# Substitutions in a minibinder for a Fibrobacterota AAA family ATPase

Target ATPase: MSYLDYWKFKEKPFEEINDTHFFFESDDHREAFDRMRYVVNDRNMNMGLLTGEIGSGKTLTKSVLTGSLNRSQFEIIDFENSNYEFVDILYDILQRVTFRDSRIDLMNNEIMPQRGDKYALMQAFRKKMEILYYEEKRHLVLIFDEAQQMSDLVLDEVKNLTNVSSKIENFLTIFFVGQPELREKVRRLKQVDQRIFLRFHLNNLDYHNTVNYINHRIRIAGCVDKPIFTTLGLELIFRSTDGIPREINRLCKLALNYGFAHELSEISKEDIQVIIDDIQENS

Starting binder: MPDSSSLSSSNASVILRQLEGFFSFVRRASSSDDDDDDSELLIAIAENIDIEVGGEKFDPKDFLR

Folding the sequences together gives this model.
Amino acid sequence: MSYLDYWKFKEKPFEEINDTHFFFESDDHREAFDRMRYVVNDRNMNMGLLTGEIGSGKTLTKSVLTGSLNRSQFEIIDFENSNYEFVDILYDILQRVTFRDSRIDLMNNEIMPQRGDKYALMQAFRKKMEILYYEEKRHLVLIFDEAQQMSDLVLDEVKNLTNVSSKIENFLTIFFVGQPELREKVRRLKQVDQRIFLRFHLNNLDYHNTVNYINHRIRIAGCVDKPIFTTLGLELIFRSTDGIPREINRLCKLALNYGFAHELSEISKEDIQVIIDDIQENS
Amino acid sequence: MPDSSSLSSSNASVILRQLEGFFSFVRRASSSDDDDDDSELLIAIAENIDIEVGGEKFDPKDFLR
Repeated sequence: MSYLDYWKFKEKPFEEINDTHFFFESDDHREAFDRMRYVVNDRNMNMGLLTGEIGSGKTLTKSVLTGSLNRSQFEIIDFENSNYEFVDILYDILQRVTFRDSRIDLMNNEIMPQRGDKYALMQAFRKKMEILYYEEKRHLVLIFDEAQQMSDLVLDEVKNLTNVSSKIENFLTIFFVGQPELREKVRRLKQVDQRIFLRFHLNNLDYHNTVNYINHRIRIAGCVDKPIFTTLGLELIFRSTDGIPREINRLCKLALNYGFAHELSEISKEDIQVIIDDIQENS
Repeated sequence: MPDSSSLSSSNASVILRQLEGFFSFVRRASSSDDDDDDSELLIAIAENIDIEVGGEKFDPKDFLR
């Protein structure tokens, strides 16, 4: 008797991740990416924006986006906090850009400019980007997390880093990551907003999507015989979590454990309320 | 497809690689029987993102089916 039999799992498809960077499995996927490729022709579109509420999955999404990039081709610098002056950011970039061939570092033995010397820092930045691109064939990706904390001036100056590089070759991509107020902050900065090529916004799930998400998880776990949650239970889950995926997962896991412990055939609104009250008392 | 010799220097090409990789990863995660919380969260995130590329809106479901 297996654990799979206990939980009535009907499927355990392991799909190995093969070395296929081209993932078009169907005509629909190909058409969607071809359309995206069609709009992706403006060289001035060199920044991305990832926004969402706390608990919406920004960190996971950022990790997947960066993890999909081949490190042999990309240098990734992630600023987990972005509440700094531009010259400090630029200084830190220069310290963190490293070359795979350590002989390039030695041959280009650069004395780090003084932290406050913006002009010298910018010249060093240009030189490092040229080496990274031409000698190592690599692209720089800068990620600024909590970017709603950056001043308007710093946002504009960071955007201007893309101008310091060669205008013939695009070899710098910038991502701003943050809470929803960052979307509005960027939209008010026309010069920055015009450079935002990719906008990911992680919405809280609405009621319909919350129910579908919950039912999908239950189906993947193999329980397709009967509803586990009553309609009123699902409504309460949605209202108490505000459709935030992490909160939905937490509450549903607690509810499944509660239902198992109490031998419930289904989990009612009243059962969910007990769990919500317990969470609130312990917060 | 050939690797580094076909790599464009365009930011657009880099962003497309990120998007292709992201959705490929999400699709593979959704076909796994791994019940890791992060996999299920990632699938929910991907189904409920607003995506705008070059001023054009895209439906994430077109990349996940």

All structures and binding outcomes here are computed predictions, not laboratory measurements.

## Variant 1

With G to V at position 54 and F to H at 63, would the binder hold on more firmly?

Result: No, less firmly in the prediction, so the parent sequence stays. Binder G54 originally makes a backbone hydrogen bond with target F197, while F63 rests against target A32, F33 and M36. The variant cannot be placed reliably. Valine may strain the loop, or histidine may be too polar.

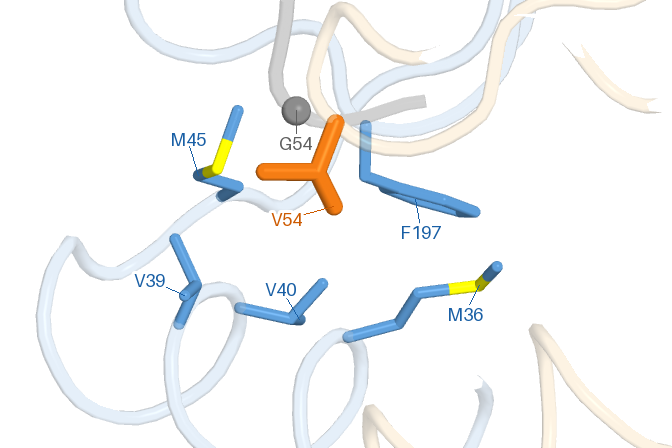
G to V at 54 near target V39 and F197, with the old residue gray, the new orange and the target's blue. In every panel, a dashed line is a polar contact in that particular model; the discussion ignores those that don't recur across predictions.

## Variant 2

Do R to E at position 27 and S to D at 31 help or hurt?

Result: They hurt predicted binding and are dropped. Position 27 still meets target H29 and 31 still lacks a stable partner, but binder Q18 loses target F175. The added negative charge may suit nearby target E15 and E25 poorly.

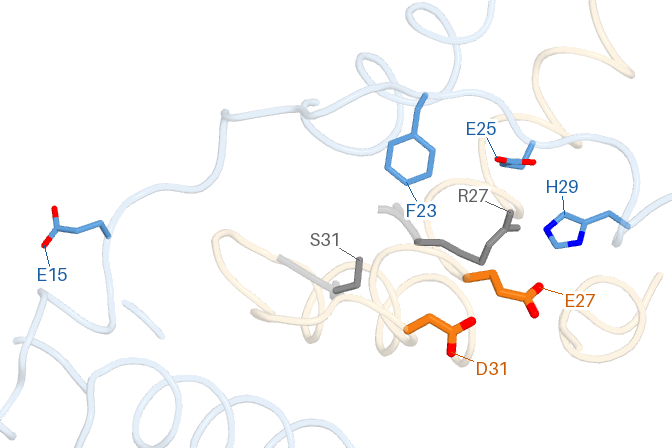
R to E at 27 and S to D at 31, with target E15, E25 and H29.

## Variant 3

Are F to L at position 23 and F to E at 58 favourable?

Result: No, they are predicted to be highly unfavourable and are discarded. In the parent sequence, F23 touches target F33, and F58 lies against target R35 and M36. No dependable arrangement emerges afterwards, perhaps because both rings help cover this largely nonpolar patch.

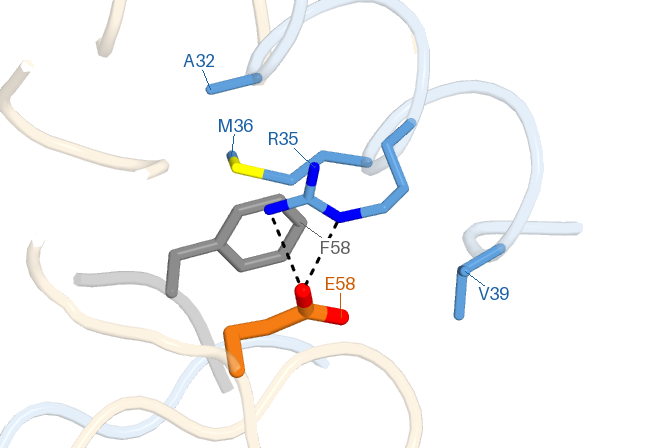
F to E at 58 beside target R35, M36 and V39.

## Variant 4

Could I to M at position 15 and D to T at 35 boost affinity?

Result: Yes, predicted binding rises, and both enter the parent sequence. Binder M15 keeps isoleucine's contacts with target F197 and L198 and also reaches N46, M47, T173 and F175. Position 35, previously free, only grazes target I220. Methionine's flexible reach is a plausible explanation, though neither substitution is tested alone.

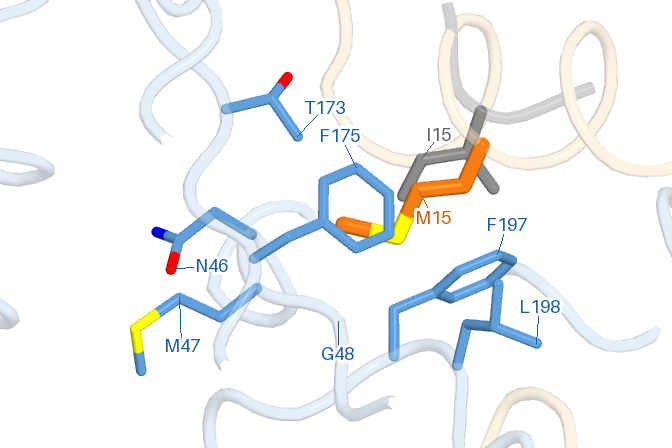
I to M at 15 among target M47, F175, F197 and L198.

## Variant 5

Do F to L at position 22 and F to Y at both 23 and 25 affect binding?

Result: They seem to: modelled binding weakens, and none is kept. Binder L22 retains target V64 and L65 but loses F200, suggesting that leucine is too short. Position 23 loses its faint touch on target F33, while 25 stays against target V64.

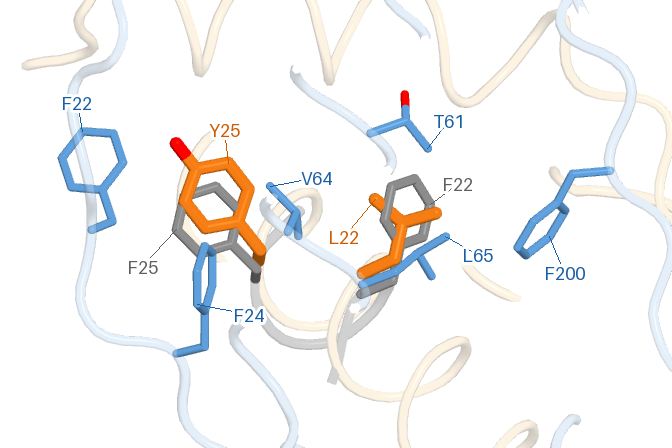
F to L at 22 and F to Y at 25, near target V64, L65 and F200.

## Variant 6

Would A to S at position 44 and E to W at 56 give a firmer hold?

Result: No, the predicted hold is looser, and the parent sequence stands. Binder S44 keeps target L205 and adds N209. W56 still touches target V39 but cannot form glutamate's salt bridge with target R35. Binder D37 also loses its bridge to target R217, so lost charge pairing may contribute.

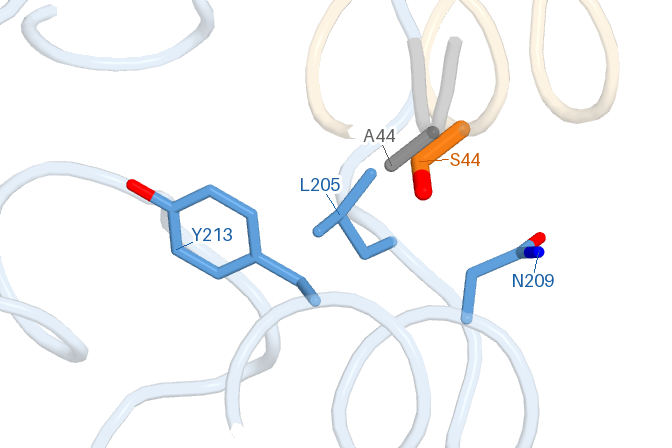
A to S at 44 beside target L205, N209 and Y213.

## Variant 7

Do L to F at position 19, R to Q at 27 and D to N at 50 hurt or help?

Result: They hurt computed binding and are set aside. Positions 19 and 50 keep their partners, but 27 loses its hydrogen bond to target H29. Binder S9 and F22 lose target H139 and F200 respectively, possibly through crowding by the bulkier F19.

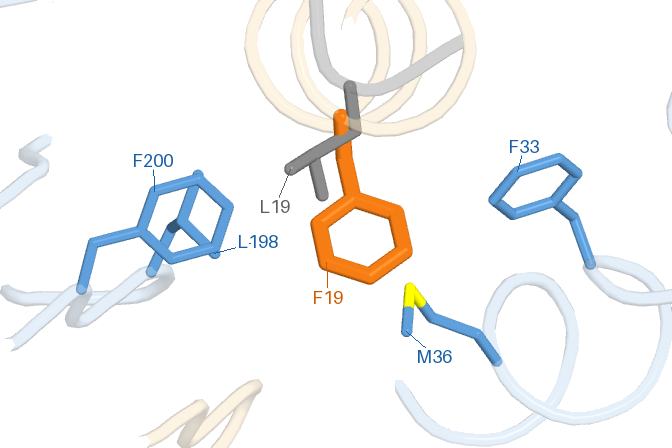
L to F at 19 among target F33, M36, L198 and F200.

## Variant 8

Is pairing F to S at position 22 with F to L at 58 favourable?

Result: No, predicted binding is far worse, and the pair is rejected. Binder F22 normally covers target V64, L65 and F200, and F58 covers target R35 and M36. The variant's placement is uncertain, but smaller side chains probably leave these surfaces underfilled.

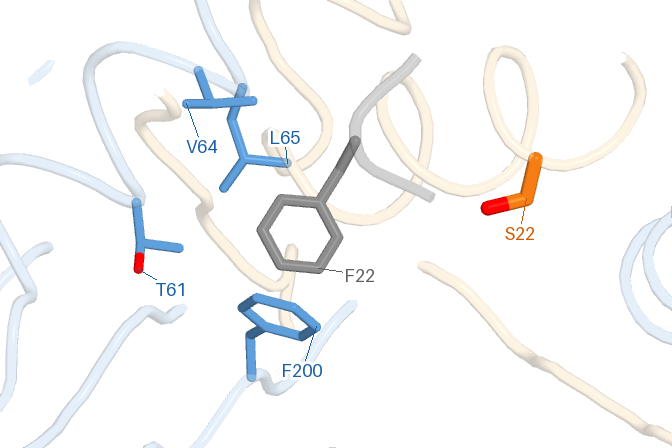
F to S at 22, overlaid on the parent's pose, with target V64, L65 and F200.

## Variant 9

Could N to P at position 11 and R to K at 28 strengthen binding?

Result: Yes, stronger binding is predicted, and both carry forward. Binder P11 gives up asparagine's hydrogen bonds, yet still nestles against target N46, N170 and T173 and adds H139. Proline may steady the start of its helix. Neither residue at 28 has a lasting contact.

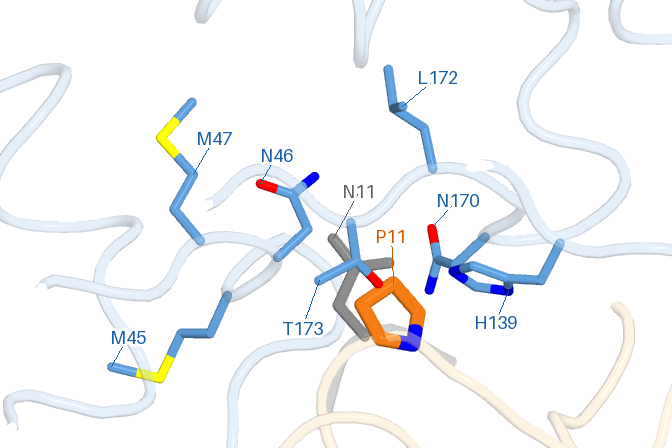
N to P at 11 near target N46, H139, N170 and T173.

## Variant 10

Do M to I at position 1, F to Y at 23 and D to F at 37 affect binding?

Result: They don't appear to in the prediction, so the parent sequence remains. Position 1 stays free, and 23 keeps target F33. The binder shifts, with F37 retaining target R217 and adding E11, P13, I220 and A221. The contacts don't explain why this brings no gain.

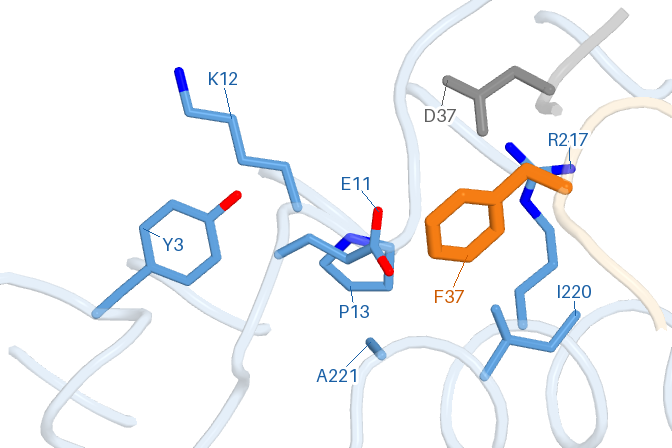
D to F at 37 among target P13, R217 and I220.

## Variant 11

With R to W at position 17 and Q to I at 18, would the binder grip more tightly?

Result: No, a weaker grip is expected, and neither is retained. Binder W17 adds target L69 to F74. I18 keeps its neighbours but loses glutamine's hydrogen bond to the backbone of target L65. Binder P11 and V14 also lose contacts, suggesting that the helix sits less well.

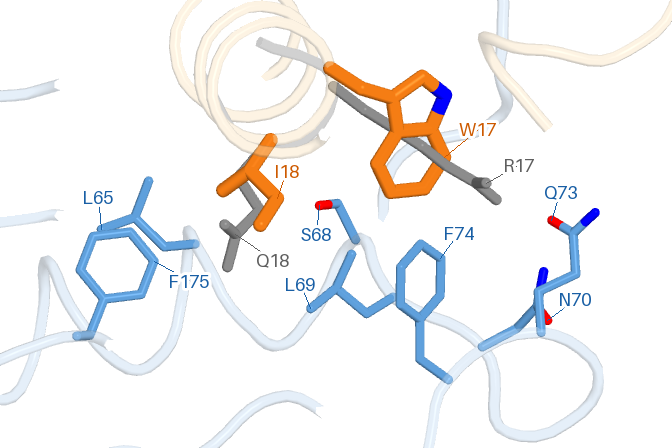
R to W at 17 and Q to I at 18, near target L65, L69 and F74.

## Variant 12

Do P to F at position 2, Q to M at 18 and E to Q at 40 help or hurt?

Result: They help predicted binding, and all join the parent sequence. Position 2 remains free, and 40 stays against target H216. Binder M18 keeps target L65, L69 and F175 and adds T66. Like isoleucine, it lacks glutamine's hydrogen bond, so an unbranched shape may matter more than that bond.

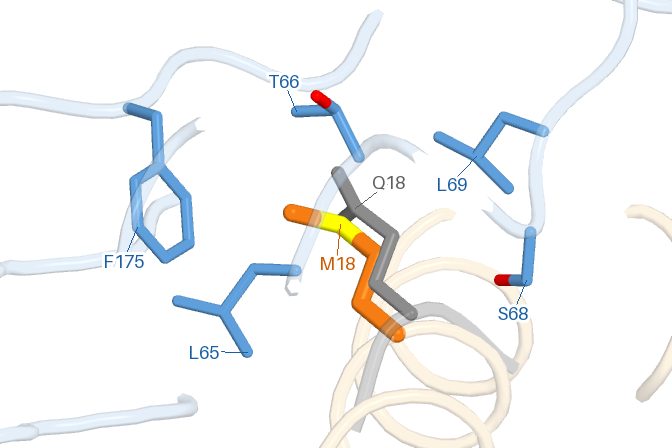
Q to M at 18 among target L65, T66, L69 and F175.

## Variant 13

Are L to F at position 7 and I to K at 51 favourable substitutions?

Result: No, modelled binding falls sharply, and both are dropped. Position 7 newly reaches target Y133, K137 and R138. Binder K51 still meets target F200, but burying a charge there is probably costly. Binder E56 also loses its salt bridge with target R35.

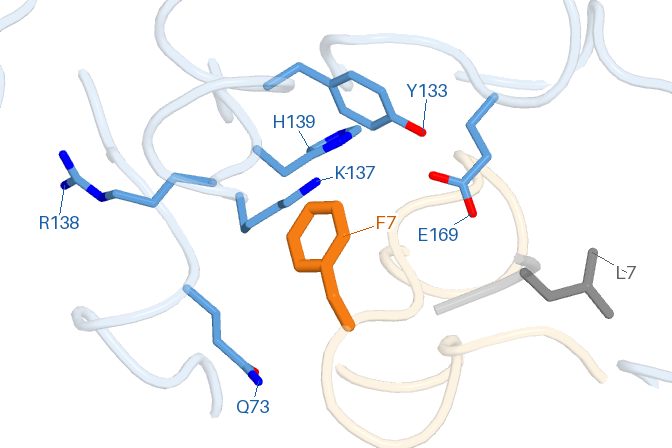
L to F at 7 near target Y133, K137 and R138, with the old binder overlaid on the new pose.

## Variant 14

Could S to D at position 5 and E to F at 20 raise affinity?

Result: No, predicted affinity stays about level, and neither is adopted. Position 5 remains unengaged. Position 20 trades target F33 and a salt bridge with R37 for contact with H29, while binder L19 and F23 lose some packing. The gain may offset the losses.

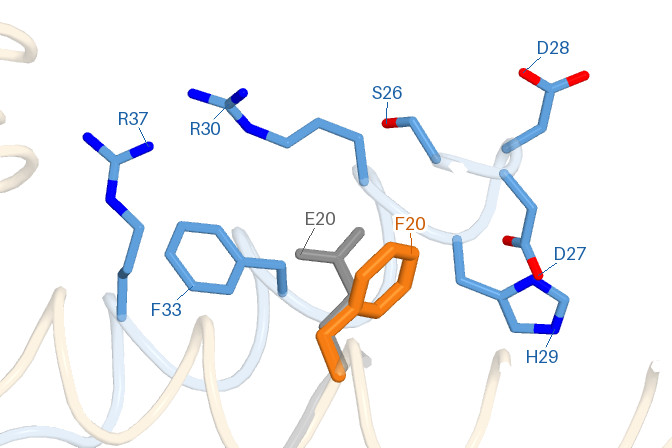
E to F at 20 near target H29, F33 and R37.

## Variant 15

Do L to H at position 7 and I to L at 51 alter binding?

Result: Apparently not: computed binding is similar, and the parent sequence stays. Binder H7 gains target K137. L51 brushes target M36, L198, R199 and F200, where isoleucine rests on F200. Compared with variant 13, this suggests that 51 accepts another nonpolar residue more readily than a charge.

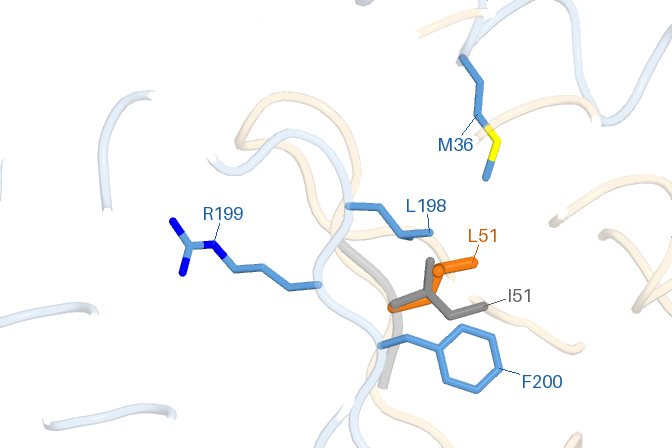
I to L at 51 beside target M36, L198, R199 and F200.

## What does this target want from a binder?

The best design combines variants 4, 9 and 12 and is predicted to bind far better than the start.

Final binder: MFDSSSLSSSPASVMLRMLEGFFSFVRKASSSDDTDDDSQLLIAIAENIDIEVGGEKFDPKDFLR

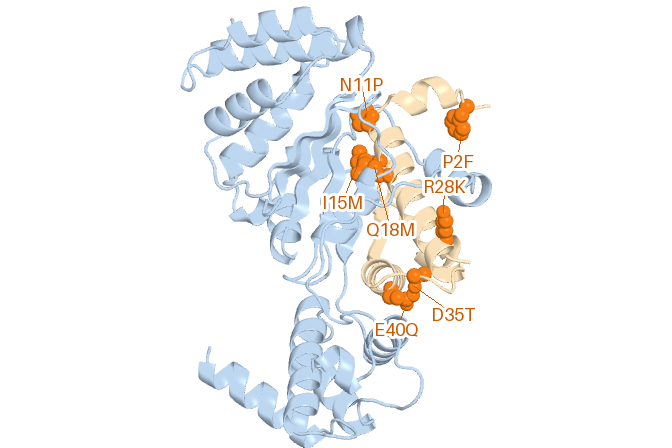
The final complex, with the target pale blue, the binder pale orange and substituted side chains as orange spheres.

The predictions favour a helix with a nonpolar face: proline at 11, flexible methionines at 15 and 18 around target F175, and L19 and F22 against target F200. They also favour a strand at binder positions 49 to 53 that pairs with the backbone of target R199 and H201 and keeps 51 nonpolar. Beyond it, binder F58 and F63 cover target M36, and acidic E56 pairs with target R35.

The predictions argue against shrinking binder F22, replacing F58 or F63, charging position 51, or adding bulk at 19 or 54. Extra peripheral contacts do not guarantee a gain. Because the substitutions come in groups, each single-position preference remains an inference.